Substitutions in an antibody Fv modelled against acylphosphatase

The starting design was an antibody Fv set against a helix and neighboring loops of acylphosphatase from a Chloroflexota bacterium. All structures were computed, so every effect on binding described here is a prediction, not a measurement.

Target: MANAAGVAGPVSAERLTVRVAGRVQGVGFRWWVRRQADRLGVVGWVMNADDERSIEVVAEGSATALTELEQLLHAGPPGAMVESVEAHRGPPSGEFDRFGIMRP

Starting design: VH: EVQLVQSGAEVKKPGSSVKVSCKASGYTFTSTEMHWVRQAPGQGLEWIGEIYPSSGTTNYNQKFKDRATLTVDKSTSTAYMELSSLRSEDTAVYYCARVNNGSFDPGVFDIWGQGTLVTVSS VL: DIQMTQSPSSVSASVGDRVTITCKASQGISDWLAWYQQKPGKSPKLLIYATGKLASGVPSRFSDSGSGTDFTLTISSLQPEDFATYFCQQSDDIPLTFGGGTKVEIK

Numbering is sequential along each chain, and residues without a VH or VL label belong to the target. Acidic side chains met a series of target arginines: VH E33 paired with R30 and R103, VH E50 with R30, VH D105 with R34, VL D93 with R35, and VL D31 with R98. VH P106, VL I94 and VL L96 gathered around W31, while VL W32 lay against R34 and R98. Each mutant was made from, and compared with, the best design so far, called the baseline.

The first mutant changed E to Y at VH position 50 and S to K at VL position 30, and was predicted to bind better. The glutamate had paired with R30 and hydrogen-bonded to W31. Tyrosine instead hydrogen-bonded to R30 and rested against W31. The serine had only grazed D38, whereas lysine formed a salt bridge with it, despite the nearby positive R98. Either gain could have mattered, and both substitutions entered the baseline.

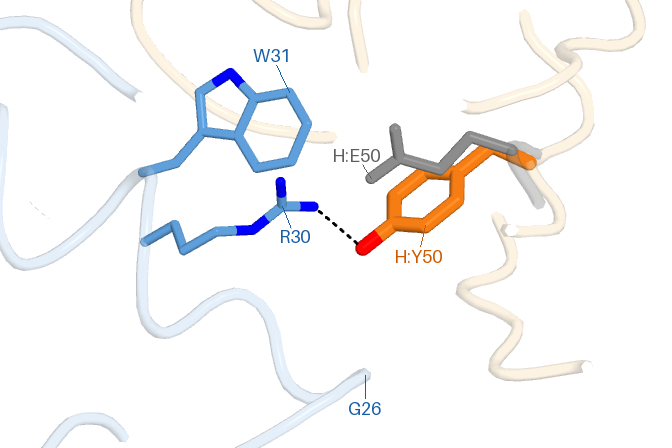
E to Y at VH position 50 beside G26, R30 and W31, with the old side chain gray, the new one orange and target residues blue. Dashes in these pictures mark polar contacts in a single prediction; the description keeps to bonds found in a majority of the models.

F to Q at VH position 104, with D to G at VH position 110, was computed to be favorable. Glutamine preserved the phenylalanine's main-chain hydrogen bond with I101 and its contact with M102, so neither required a ring. VH position 110 had no lasting target contact either way, and VH T32 newly met R103. These small differences did not clearly explain the gain. Both substitutions were kept.

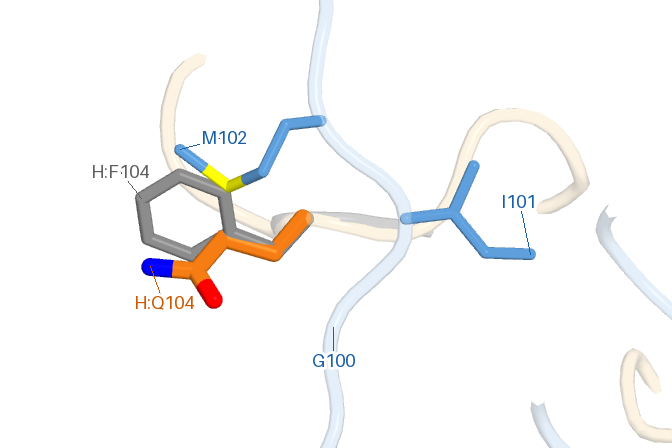
F to Q at VH position 104, with target G100, I101 and M102.

With Q to L at VH position 104 and I to F at VL position 94, the modelled interface deteriorated sharply. No reliable pose emerged. The isoleucine had lain against W31, where a ring may have been too bulky, but replacing the glutamine beside M102 could also have contributed. The baseline stood.

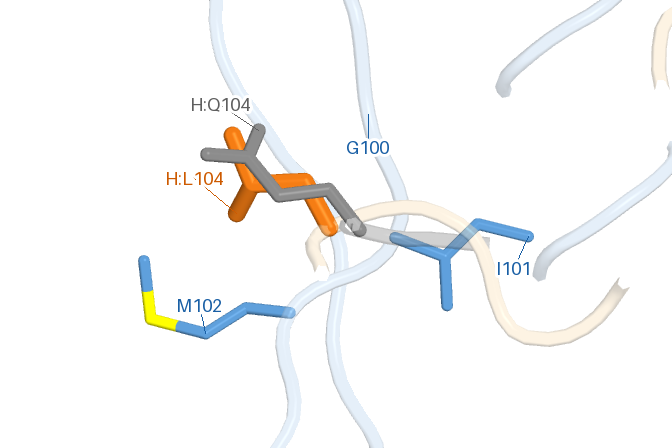
Q to L at VH position 104, with target G100, I101 and M102.

Y to W at VH position 50 and Y to V at VH position 52 were together predicted to be very damaging. The first tyrosine had rested on W31, and the second had brushed N48 and P104. The mutant could not be placed with confidence, leaving crowding by tryptophan and the shorter reach of valine as guesses. Neither was retained.

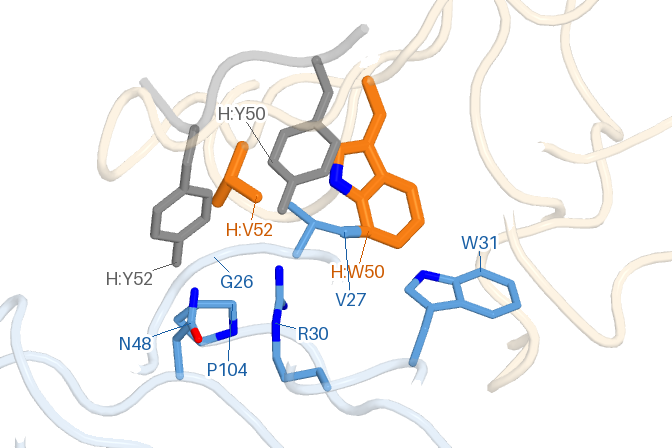
Y to W at VH position 50 and Y to V at VH position 52, with target G26, V27, R30, W31, N48 and P104.

The mutant carrying S to F at VH position 54 and R to W at VH position 98 was predicted to bind far worse. Phenylalanine contacted D50 where serine had skimmed E52, and tryptophan removed a positive charge near R103 without making a steady contact itself. Elsewhere, VL D92 lost a salt bridge with R35. This only partly explained so large a drop, and the pair was discarded.

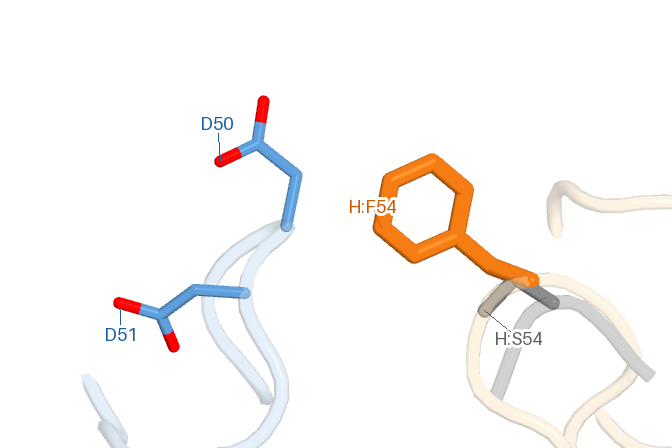
S to F at VH position 54, with target D50 and D51.

S to F at VH position 31, with D to N at VL position 93, was computed to be strongly unfavorable. The VH residue still only skirted R103 and P104, and the VL residue still lay against R35. The contacts thus offered no explanation, although losing a negative charge beside R35 may have mattered. The baseline was unchanged.

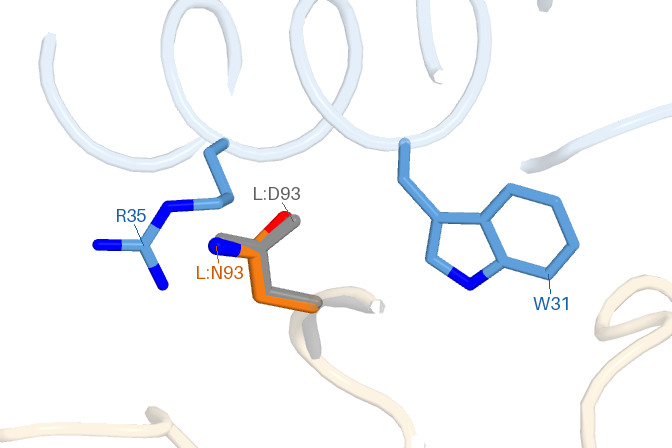
D to N at VL position 93, with target W31 and R35.

Changing N to S at VH position 59 and W to Q at VL position 32 made the Fv much less likely to bind, by the model. The asparagine had hydrogen-bonded to the G26 backbone, while the tryptophan had covered R34 and R98 and hydrogen-bonded to D38. Smaller side chains plausibly gave up that reach and surface, but there was no dependable pose to check. Both were dropped.

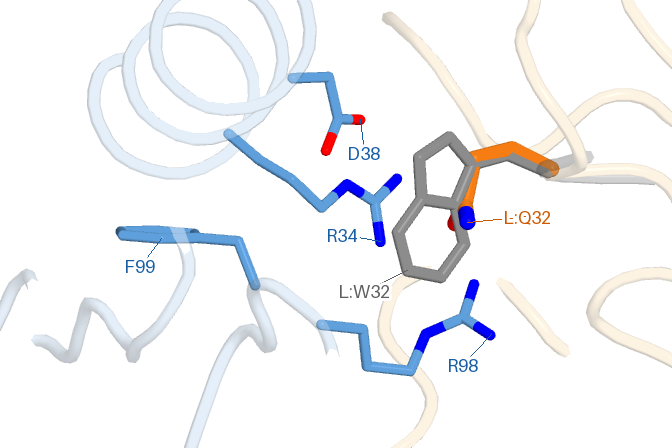
W to Q at VL position 32, overlaid on the earlier pose, with target R34, D38, R98 and F99.

Y to E at VH position 50, with P to D at VH position 106, was predicted to be highly damaging. Both original rings had touched W31, and the proline had also met I101. Carboxylates probably suited this nonpolar patch poorly, though the mutant's placement was uncertain. It was set aside.

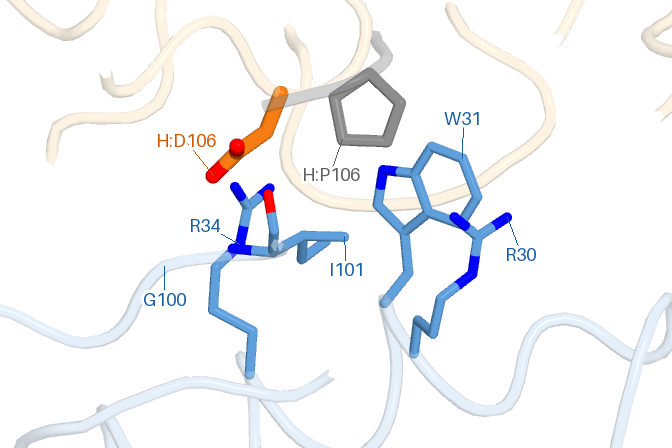
P to D at VH position 106, overlaid on the earlier pose, with target R30, W31, R34, G100 and I101.

After V to P at VH position 99 and N to E at VH position 101, the modelled interface improved. Glutamate formed a salt bridge with R103, which asparagine had hardly reached. Proline made less contact with R103 than valine had, and VH Y52 settled against P104. The new charge pair was a plausible cause, but proline may also have shaped the loop. Both joined the baseline.

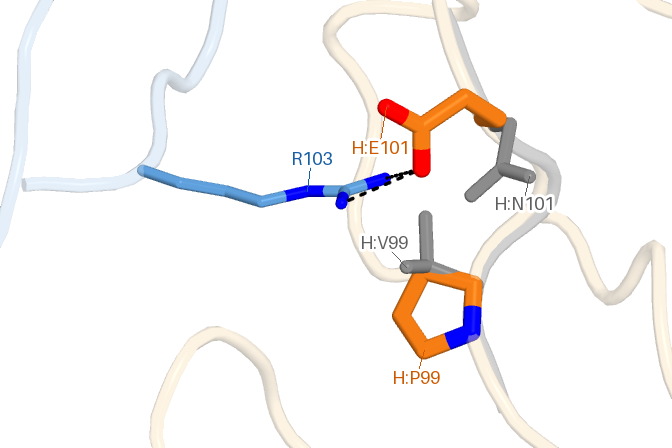
N to E at VH position 101 and V to P at VH position 99, with target R103.

Y to E at VH position 50, now with K to N at VL position 53, was computed to be very unfavorable. Asparagine removed a positive charge near R98, which might have been expected to help, but the tyrosine spanning R30 and W31 was also gone. The pose was unreliable, and the two effects could not be separated. Neither substitution was adopted.

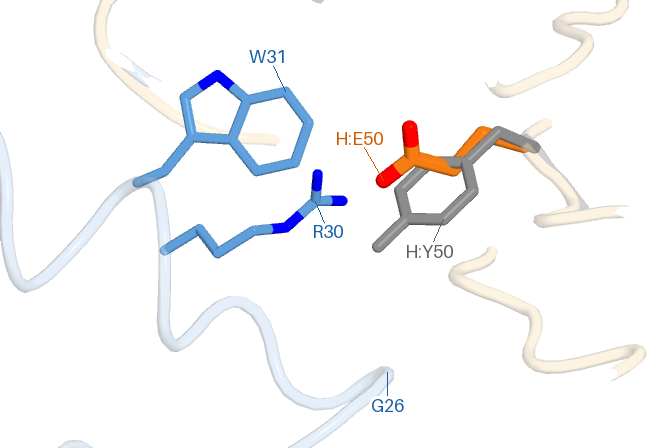
Y to E at VH position 50, overlaid on the earlier pose, with target G26, R30 and W31.

A mutant with E to Y at VH position 33 and Q to I at VH position 104 was predicted to bind much worse. Tyrosine could not reproduce the salt bridge with R30, and branched isoleucine may have disturbed the main-chain pairing with I101. No trustworthy pose was available to test either idea, and the baseline held.

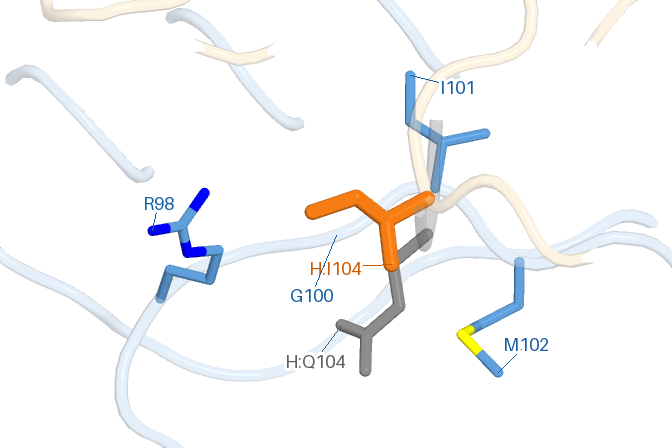
Q to I at VH position 104, with target R98, G100, I101 and M102.

With D to L at VH position 105 and K to G at VL position 30, the modelled interface deteriorated severely. The original residues had formed salt bridges with R34 and D38, respectively. Neutral replacements could supply neither, which may be why no convincing pose was found. The pair was not kept.

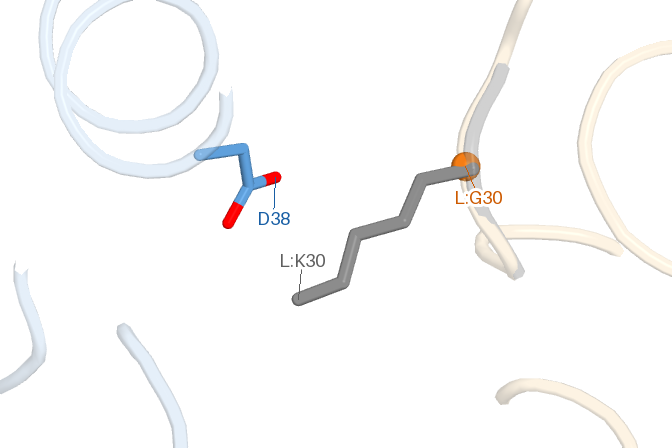
K to G at VL position 30, overlaid on the earlier pose, with target D38.

Y to F at VH position 50 and D to N at VL position 92 were predicted to be tolerated, about level with the baseline. Phenylalanine stayed against W31 but lost the hydrogen bond to R30. Asparagine stayed against R35 and removed a negative charge near D38. Either both changes mattered little or they offset each other. The baseline remained as it was.

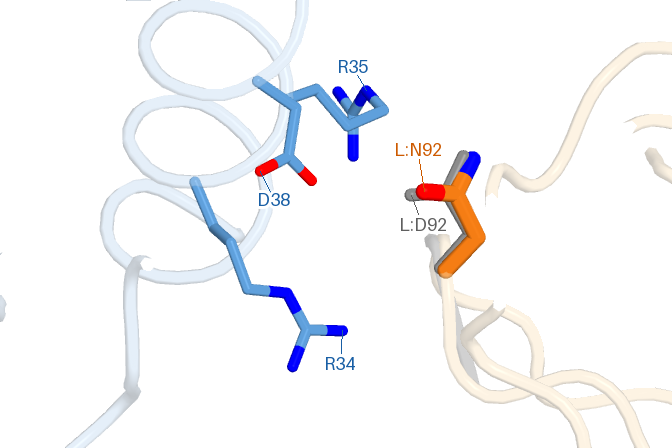
D to N at VL position 92, with target R34, R35 and D38.

S to N at VH position 55, with I to Y at VL position 94, left the Fv far less likely to bind, by the model. The serine had fitted against E52, and the isoleucine against G28 and W31. Larger side chains may have crowded either site, though the pose was too uncertain to tell. Neither was carried forward.

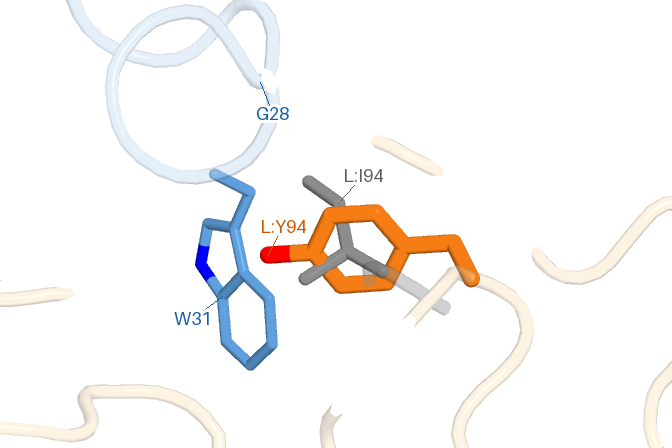
I to Y at VL position 94, with target G28 and W31.

E to Y at VH position 33, with K to W at VL position 53, was computed to be highly unfavorable. The substitutions removed both the acid paired with R30 and a like charge near R98, and gave no dependable pose. The lost salt bridge was again a suspect, but so was the added bulk. Both were rejected.

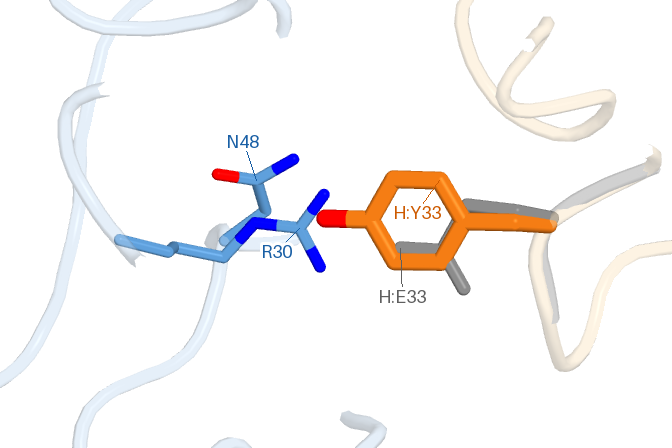
E to Y at VH position 33, overlaid on the earlier pose, with target R30 and N48.

The best design carried VH Y50, P99, E101, Q104 and G110 together with VL K30, and was predicted to bind far better than the start, with a confidently modelled interface.

Final design: VH: EVQLVQSGAEVKKPGSSVKVSCKASGYTFTSTEMHWVRQAPGQGLEWIGYIYPSSGTTNYNQKFKDRATLTVDKSTSTAYMELSSLRSEDTAVYYCARPNEGSQDPGVFGIWGQGTLVTVSS VL: DIQMTQSPSSVSASVGDRVTITCKASQGIKDWLAWYQQKPGKSPKLLIYATGKLASGVPSRFSDSGSGTDFTLTISSLQPEDFATYFCQQSDDIPLTFGGGTKVEIK

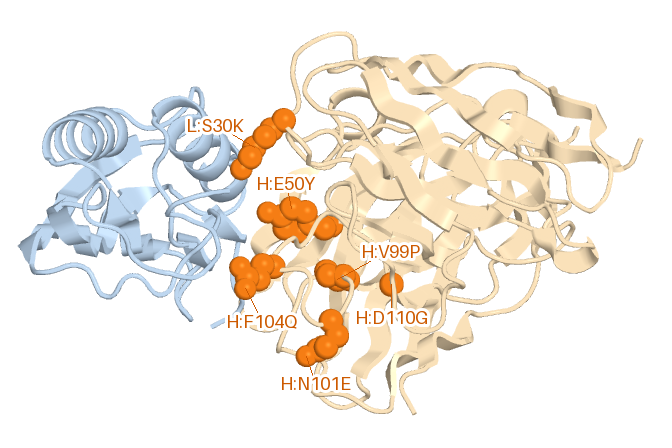
The whole final complex, with the target pale blue, the binder pale orange and side chains that differ from the start as orange spheres.

The predictions favored complementary charges around a closely fitted W31. That meant acids at VH positions 33, 101 and 105 facing R30, R103 and R34, an acid at VL position 31 facing R98, and lysine at VL position 30 facing D38. Around W31, they favored tyrosine or phenylalanine at VH position 50, with VH P106 and VL I94 retained. VL W32 covered the neighboring arginines, and VH Q104 paired with the I101 main chain. Changes to avoid, by the model, included neutralizing salt bridges, placing acids against W31, shrinking VL W32, and putting aromatics at VL position 94 or leucine or isoleucine at VH position 104. Because substitutions always came in pairs, each single-position preference remained an inference.